The target is the isopropylmalate isomerase large subunit from Lentisphaera, or possibly one domain of it: MTINFNGKAMSFDSALSIAELLAYVEVDSQRMGIALCLNLEVLPKETWDNTLLSDQDRIDLVVAAPGG

The starting binder is an antibody Fv, with heavy (VH) and light (VL) chains each numbered sequentially: VH: QVQLQQSGPEVVKPGASVKMSCKASGYTFTKYPMHWVRQKPGQGLDWIGYILALIDDADYDEKFKGKATLTSDTSTSTAYMELSSLRSEDTAVYYCARQGGLFDFGYGFDYWGQGTLVTVSS VL: DIVMTQSPDSLAVSLGERVTMNCKSSQSILRSFKKKNWLAWYQQKPGQSPKLLIYWESTRASGVPDRFSGSGSGTDFTLTISSVQAEDVAVYYCQQVKGPLTFGGGTKLEIK

Predicted complex (target, then binder):
């Protein structure tokens, strides 16, 4: 599976959730100052644990410093 | 090219409020957090806070809570800071600064506005 | 809060000399993501806004001349200018971006 993460291609052996992607890039999903778009639509934090990524998904992540 | 154009200088009396603007151009406003920084005359840089316009999320350094209010208007790509209950020690240049690094976190501030001078005089 | 301490407060050097200035954090600013110290350096020339020079301790920002370099060990960080030019007259600030953002007090560089 290959996704576009902040304009960079990333590949994974299997499907993963939004929350698992954030853990992989070491972003605390519970912090303030974090927002995420899935395919150009803002995805609410409460859905991140249960939203699975698909091949060619576009993820735009914004993280304000300070980081938690 | 990225530009941050700040509103003009303000001269105000103690107790007043001032609202300044930072108009962004040359990039997608909602993809980059906007920060605000104070520089008192002849002194260093103090971080005030950020606004994440995409979700209208703002946070502040502790000493600016209740002093500064950060807002934005995504339709005009403009960030705002209001400073309330101004005192003479609030005389400073106030900068907006974009947090860089679309692909990477922890980048720092890659573009700065020209600054807004606020003078509080009795 | 993480306190950033810069030294010296000021220095004056001749054109072409190598300059080193220091920044110390009161605690670790290392992030395990990418295993980088989340430290930036800024240049502020007289009457101008700050300009980003270095991020992640040692990564040069776009358009910054090769004579500028950053390094560090533990909580001690260094900005080096290998051959000072007249246009390098400025105050230099370090910044940590790991916690609530803080800047160092600045180091003023002058040409003697």
């Amino acid at each position: 599976m290959t996704i576009n993460f902040n304009g960079k291609a990333m590949s994974f052996d299997s499907a993963l959730s939004i929350a698992e992607l954030l853990a992989y890039v070491e972003v605390d999903s519970q912090r303030m100052g974090i927002a995420l778009c899935l395919n150009l639509e803002v995805l609410p934090k409460e859905t991140w644990d249960n939203t699975l990524l698909s091949d060619q998904d576009r993820i735009d992540l914004v993280v304000a410093a300070p980081g938690g | 090219q990225v530009q941050l154009q700040q509103s003009g200088p303000e001269v105000v009396k103690p107790g007043a409020s001032v609202k300044m603007s930072c108009k962004a151009s040359g990039y997608t406003f909602t993809k980059y957090p906007m920060h605000w920084v104070r520089q008192k005359p002849g002194q260093g840089l103090d971080w005030i806070g950020y606004i994440l316009a995409l979700i209208d999320d703002a946070d502040y350094d502790e000493k600016f809570k209740g002093k500064a209010t950060l807002t934005s208007d995504t339709s005009t790509s403009t960030a705002y800071m209001e400073l309330s209950s101004l005192r003479s020690e609030d005389t400073a240049v106030y900068y907006c600064a974009r947090q860089g690094g679309l692909f990477d976190f922890g980048y720092g501030f890659d573009y700065w506005g020209q600054g807004t001078l606020v003078t509080v005089s009795s | 809060d993480i306190v950033m301490t810069q030294s010296p407060d000021s220095l004056a050097v001749s054109l072409g000399e190598r300059v080193t200035m220091n920044c110390k954090s009161s605690q670790s600013i290392l992030r395990s993501f990418k295993k980088k110290n989340w430290l930036a350096w800024y240049q502020q020339k007289p009457g101008q806004s700050p300009k980003l020079l270095i991020y992640w301790e040692s990564t040069r920002a776009s358009g910054v001349p090769d004579r500028f370099s950053g390094s560090g060990s533990g909580t001690d960080f260094t900005l080096t200018i290998s051959s000072v030019q007249a246009e390098d007259v400025a105050v230099y600030y370090c910044q940590q971006v790991k916690g609530p953002l803080t800047f160092g007090g600045g180091t003023k560089l002058e040409i003697k």

The site centres on two target segments, Gly33 to Cys37 and Asp60 to Gly68, each largely a strand with adjoining loop. Val25, Glu26 and Asn6 lie nearby. All structures and mutation effects here are inferred from computational prediction, not measured.

The first variant combines heavy p.Pro33Leu with light p.Pro100Thr. Heavy Pro33, in CDR-H1, rests against target Val62 and Ala64, while light Pro100, in CDR-L3, grazes target Pro66. Relative to the starting design, the pair greatly weakens the predicted association. No reliable pose emerges. Losing either proline could loosen a loop, but their effects cannot be separated.

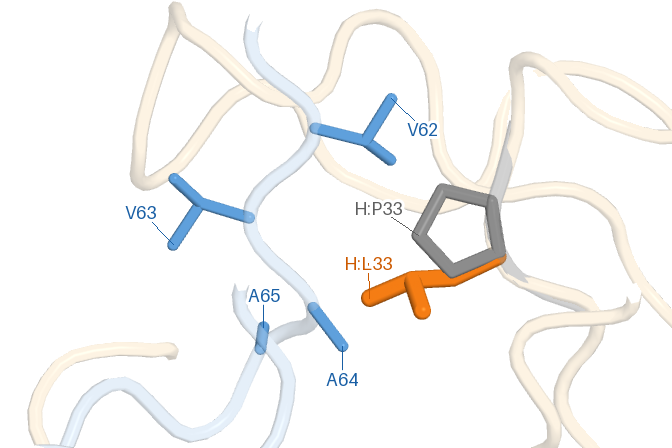
Heavy p.Pro33Leu is overlaid on the earlier pose near target Val62 and Ala64, with the old side chain gray, the new one orange and target residues blue. Throughout, dashed lines are the polar contacts of just the one model drawn; some don't hold up in repeat predictions, and the text doesn't count them.

Heavy p.Pro33Arg is paired with light p.Gly99Leu, replacing the proline on target Val62 and Ala64 and a CDR-L3 glycine that brushes target Pro66. The modelled interface is far worse than that of the running best, and its geometry is uncertain. Arginine may be too long and polar for this nonpolar patch, or leucine may distort the light-chain loop.

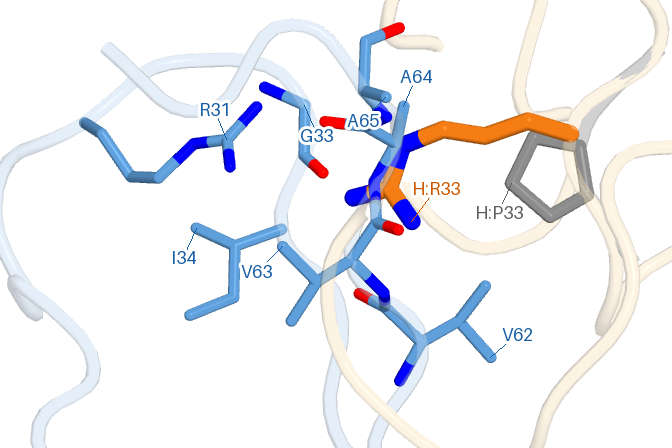
Heavy p.Pro33Arg is overlaid on the earlier pose near target Gly33, Val62 and Ala64.

The next variant carries heavy p.Gln99Trp and light p.Leu101Trp. Heavy Gln99, in CDR-H3, hydrogen-bonds to the backbone of target Val63 and Ala65 and contacts Ala64. Light Leu101, in CDR-L3, lies against target Ala65. The pair is predicted to impair binding severely, and the complex cannot be placed with confidence. Tryptophan cannot reproduce the glutamine amide's bonding, and either large ring may crowd the target backbone.

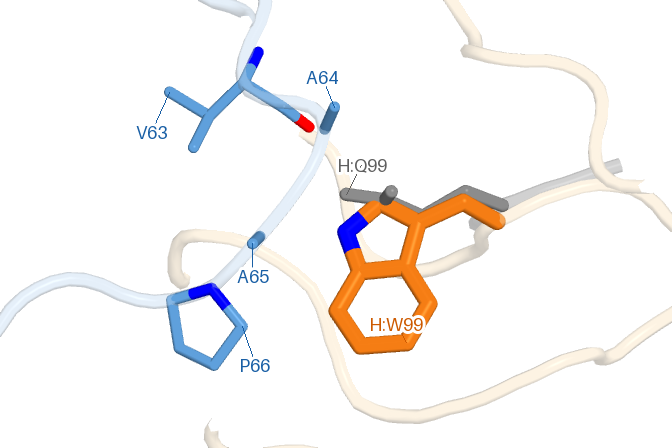
Heavy p.Gln99Trp is shown beside target Val63 to Pro66.

Heavy p.Phe103Ile replaces a CDR-H3 ring that contacts target Asn6 and Gly7. The computed consequence for complex formation is negligible. Isoleucine keeps the Asn6 contact and reaches Lys8, suggesting that this loop does not need an aromatic partner.

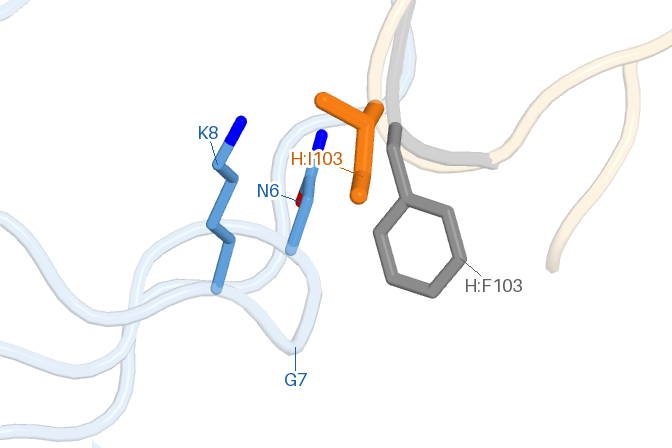
Heavy p.Phe103Ile is shown with target Asn6, Gly7 and Lys8.

Heavy p.Asp59Thr changes a CDR-H2 residue with no consistent target contact. Relative to the running best, it weakens the predicted association. No dependable pose results, and direct contacts do not explain the loss.

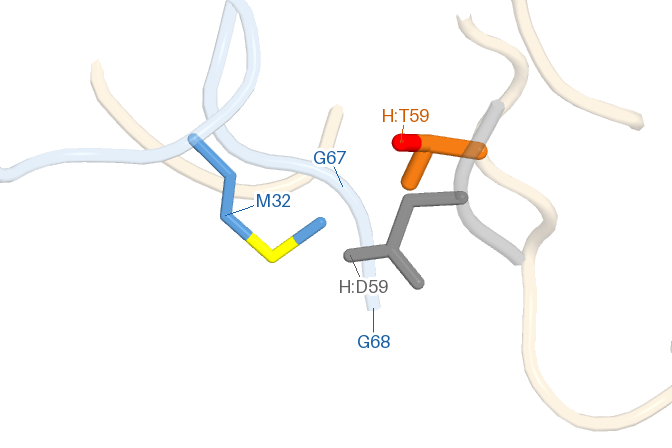
Heavy p.Asp59Thr is shown with target Met32, Gly67 and Gly68.

Heavy p.Pro33His accompanies light p.Arg31Asp. The proline sits on target Val62 and Ala64, and the CDR-L1 arginine only skims target Glu26. The predicted interface is much poorer than that of the running best, with no well-defined pose. Histidine may fit badly in the proline's space, and aspartate may repel Glu26. Every replacement of heavy Pro33 so far comes with a second mutation, so its importance is suggested but not isolated.

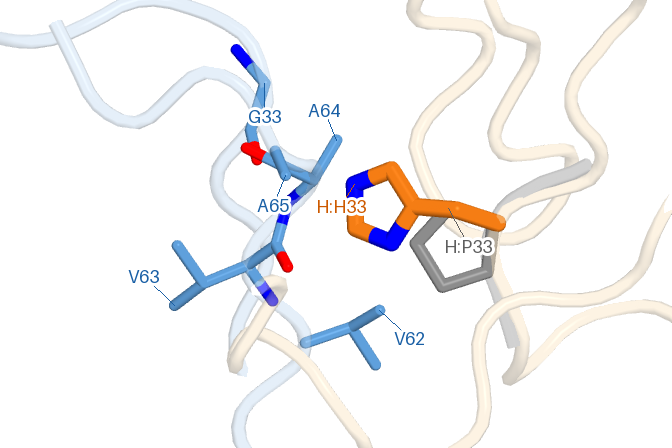
Heavy p.Pro33His is overlaid on the earlier pose near target Val62 and Ala64.

Light p.Ser32Asp and light p.Leu101Phe alter a CDR-L1 serine that hydrogen-bonds to target Glu26 and the leucine against target Ala65. Together they are expected to impair binding. The pose is again unresolved. Plausible causes are an acid in place of a hydrogen-bond donor beside Glu26, and extra bulk beside Ala65.

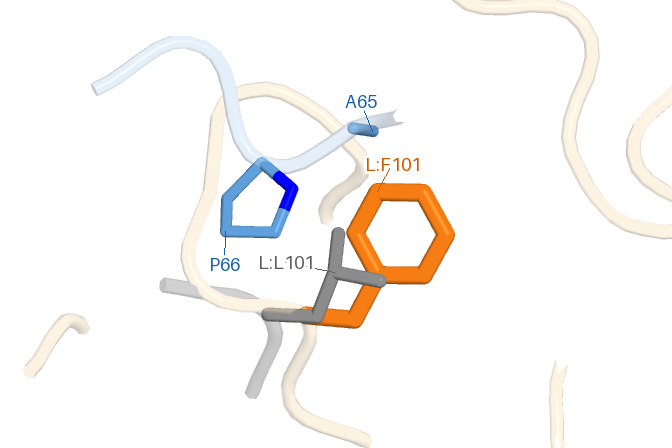
Light p.Leu101Phe is shown beside target Ala65 and Pro66.

Heavy p.Phe103Met replaces the ring on target Asn6 and Gly7 with a flexible chain. Predicted complex formation is essentially unchanged. Methionine contacts Asn6 and Leu61, while heavy Phe105 loses Leu61, so the new contact may simply replace an old one.

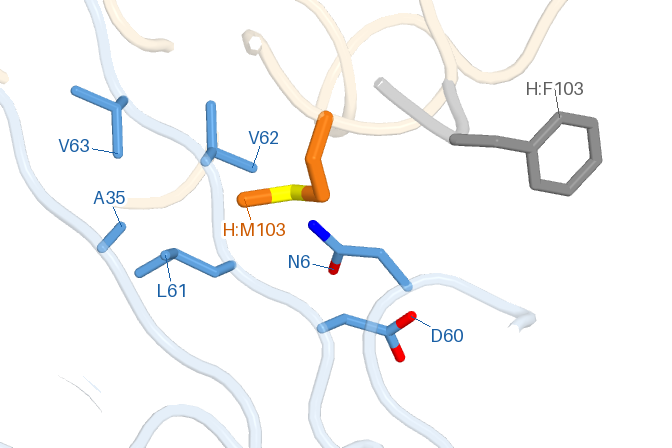
Heavy p.Phe103Met is shown near target Asn6 and Leu61, with the old binder overlaid on the new pose.

Light p.Val97Gly removes a CDR-L3 side chain in marginal contact with target Ala65 and Pro66. Relative to the running best, it leaves the predicted association about the same. Glycine retains only a faint contact with Pro66, consistent with a small contribution from the valine.

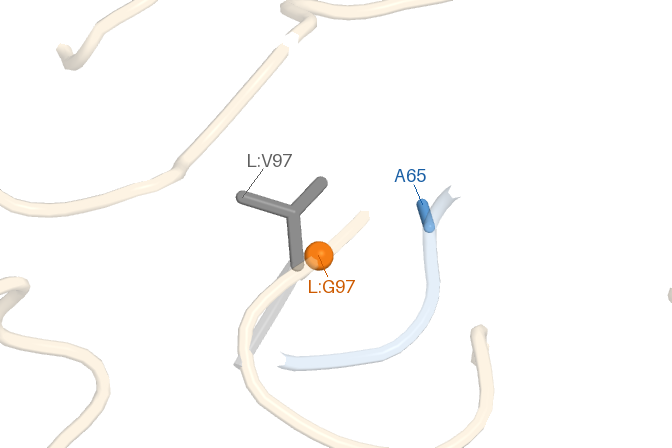
Light p.Val97Gly is shown near target Ala65.

Heavy p.Asp57Glu lengthens a CDR-H2 side chain that hydrogen-bonds to the backbone of target Gly33. The modelled interface is better than that of the running best, and the mutation is carried forward. Glutamate keeps the hydrogen bond and also lies against target Met32. Heavy Leu52 gains contact with target Ala35, although heavy Phe105 loses Val27 and Leu61. The extra methylene probably adds packing while letting the carboxylate reach the same backbone.

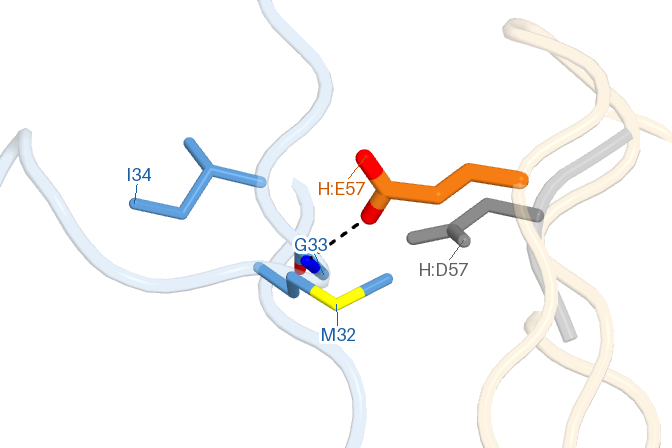
Heavy p.Asp57Glu is shown with target Met32, Gly33 and Ile34.

Heavy p.Leu54His changes a CDR-H2 leucine that covers target Ala35 and Val42. It is predicted to impair binding. Histidine keeps Val42 but loses Ala35, and a new contact between heavy Phe105 and target Pro66 does not compensate. A flat, polar ring probably matches this hydrophobic patch less well than leucine.

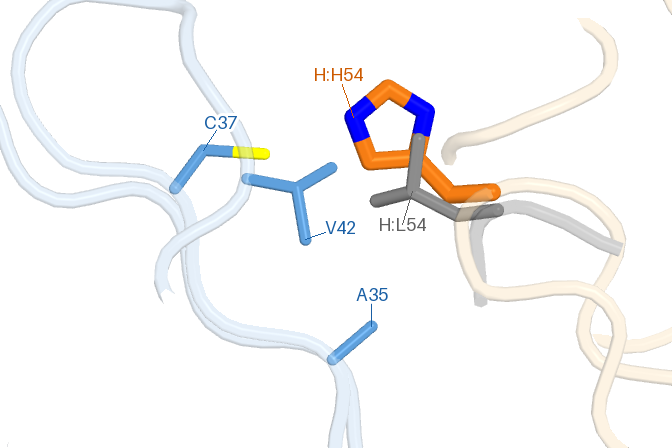
Heavy p.Leu54His is shown with target Ala35, Cys37 and Val42.

Light p.Phe33Tyr adds a hydroxyl to a CDR-L1 ring that, in the running best, rests on target Glu26. It has little computed effect on complex formation. Tyrosine rests on Val25 instead, and heavy Phe105 gains target Gly67. Either ring appears adequate at this edge of the site.

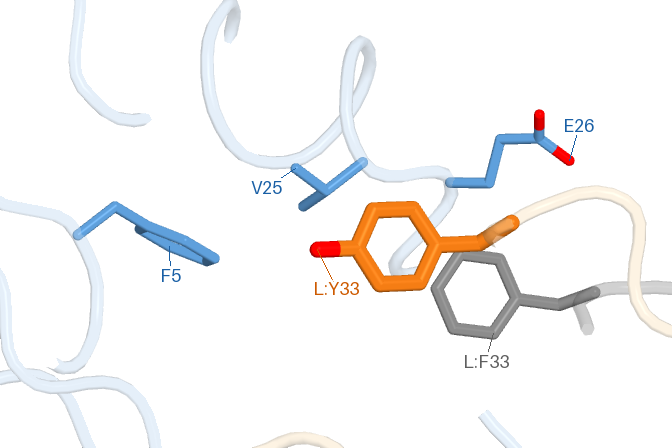
Light p.Phe33Tyr is shown with target Phe5, Val25 and Glu26.

Heavy p.Lys31Arg replaces a CDR-H1 lysine close to the similarly charged target Arg58. Relative to the running best, it does not appreciably alter the predicted association. Arginine forms a salt bridge with target Asp60 but stays near Arg58. Heavy Phe105 also regains target Val27 and Leu61, and light Arg31 hydrogen-bonds to the target Glu26 backbone. Continuing repulsion may offset these additions.

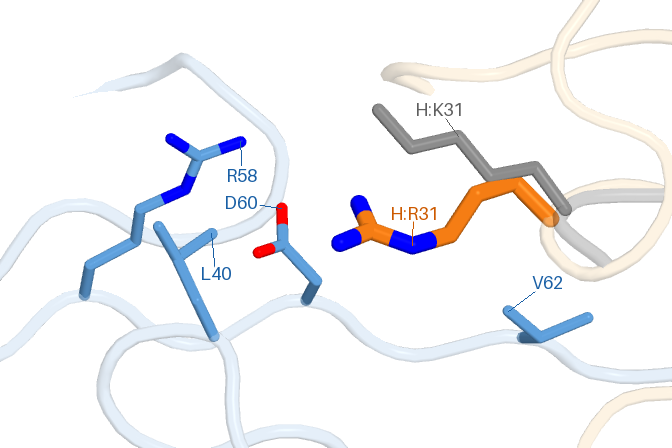
Heavy p.Lys31Arg is shown with target Arg58, Asp60 and Val62.

Heavy p.Lys31Met is combined with heavy p.Leu102Met. The lysine lies near target Arg58, and the CDR-H3 leucine lightly touches target Leu61, Val62 and Val63. The predicted interface improves on the running best, and both mutations are carried forward. Heavy Met31 settles against Val62, the heavy Met102 backbone hydrogen-bonds to that of Val63, and heavy Phe105 gains target Ala64 and Pro66. Relief of charge repulsion and closer seating of CDR-H3 are both plausible reasons, but neither mutation is tested alone.

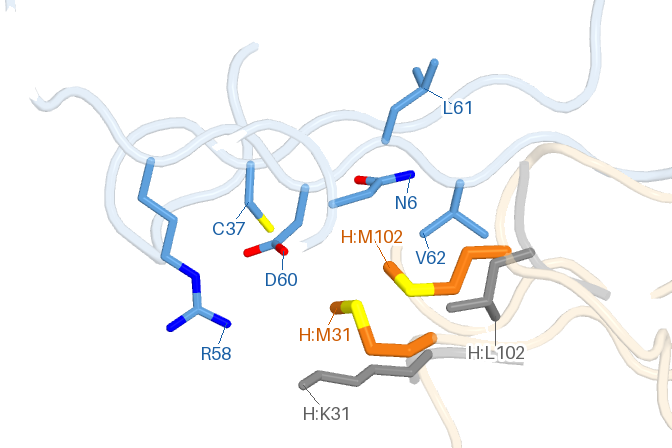
Heavy p.Lys31Met and p.Leu102Met are shown with target Arg58, Asp60, Leu61 and Val62.

Heavy p.Tyr50Val and heavy p.Leu54Ile both fall in CDR-H2. The tyrosine hydrogen-bonds to the target Gly33 backbone and contacts Gly33 and Ala64, while the leucine now covers target Ala35, Cys37 and Val42. The pair is expected to impair binding. Valine retains only Ala64, and isoleucine only Val42. Light Ser32 and Leu101 also lose their hydrogen bonds to target Glu26 and Pro66. The missing hydroxyl or isoleucine's different branching could each contribute.

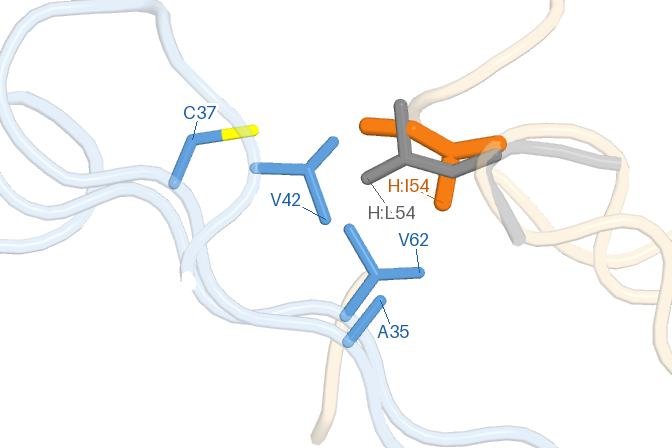
Heavy p.Leu54Ile is shown with target Ala35, Cys37 and Val42.

Heavy p.Leu54Gln is paired with light p.Pro100Lys. The leucine covers target Ala35, Cys37 and Val42, and the proline now lies against target Gly67 and Gly68. The computed consequence for complex formation is a large loss. Glutamine loses Cys37, while lysine keeps both glycine contacts. CDR-H3 contacts rearrange, and heavy Met102 loses its backbone bond to target Val63. A polar amide on the hydrophobic patch, a looser CDR-L3, or both may be responsible.

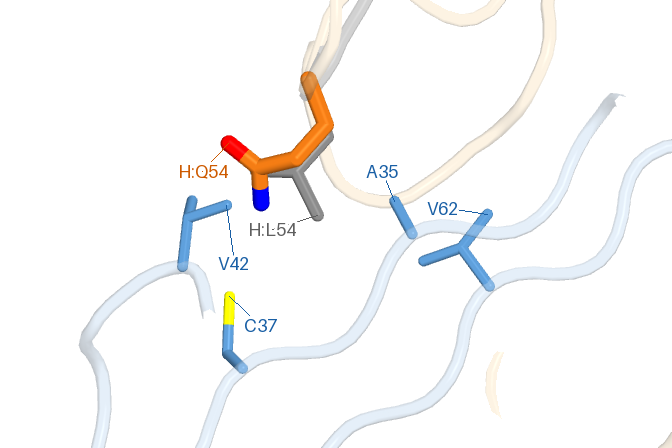
Heavy p.Leu54Gln is shown with target Ala35, Cys37 and Val42.

The best design overall carries heavy p.Lys31Met, p.Asp57Glu and p.Leu102Met. Its predicted binding is far better than that of the starting design, although the modelled interface is only moderately confident.

Its sequence is: VH: QVQLQQSGPEVVKPGASVKMSCKASGYTFTMYPMHWVRQKPGQGLDWIGYILALIDEADYDEKFKGKATLTSDTSTSTAYMELSSLRSEDTAVYYCARQGGMFDFGYGFDYWGQGTLVTVSS VL: DIVMTQSPDSLAVSLGERVTMNCKSSQSILRSFKKKNWLAWYQQKPGQSPKLLIYWESTRASGVPDRFSGSGSGTDFTLTISSVQAEDVAVYYCQQVKGPLTFGGGTKLEIK

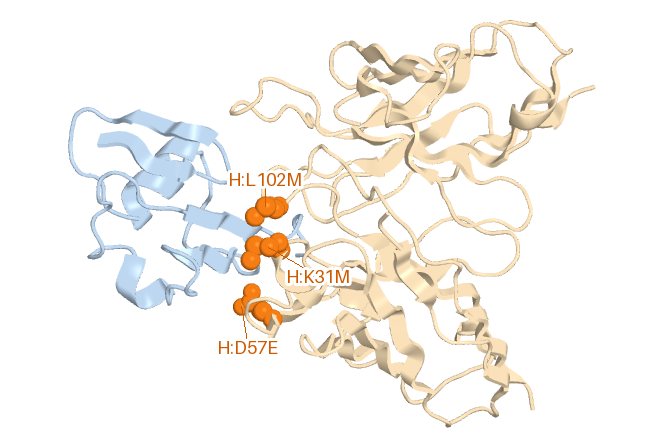
The final complex is shown with the target pale blue, the binder pale orange and the mutated side chains as orange spheres.

For this target, the predictions favor compact hydrophobic packing combined with hydrogen bonds to exposed backbone. Heavy Tyr50 and Glu57 bond to target Gly33, with glutamate long enough to reach Met32 as well. Heavy Gln99 and the Met102 backbone engage the segment from target Val63 to Ala65. Heavy Leu52, Leu54 and Ile55 cover the surface around target Ala35, where leucine is preferred at position 54. Heavy Pro33 and an uncharged Met31 lie on target Val62, and heavy Phe105 spans Val63 to Pro66. On the light chain, Ser32 and Phe33 meet target Glu26, while Pro100 and Leu101 follow the target's C-terminal loop.

Heavy position 103 accepts other hydrophobic side chains in the starting background, light position 33 accepts tyrosine, and light position 97 accepts glycine. The predictions disfavor histidine at heavy position 54 and threonine at heavy position 59. On evidence from paired mutations only, they also argue against replacing heavy Pro33, Tyr50 or light Pro100, placing large rings at heavy position 99 or light position 101, and bringing acids near target Glu26.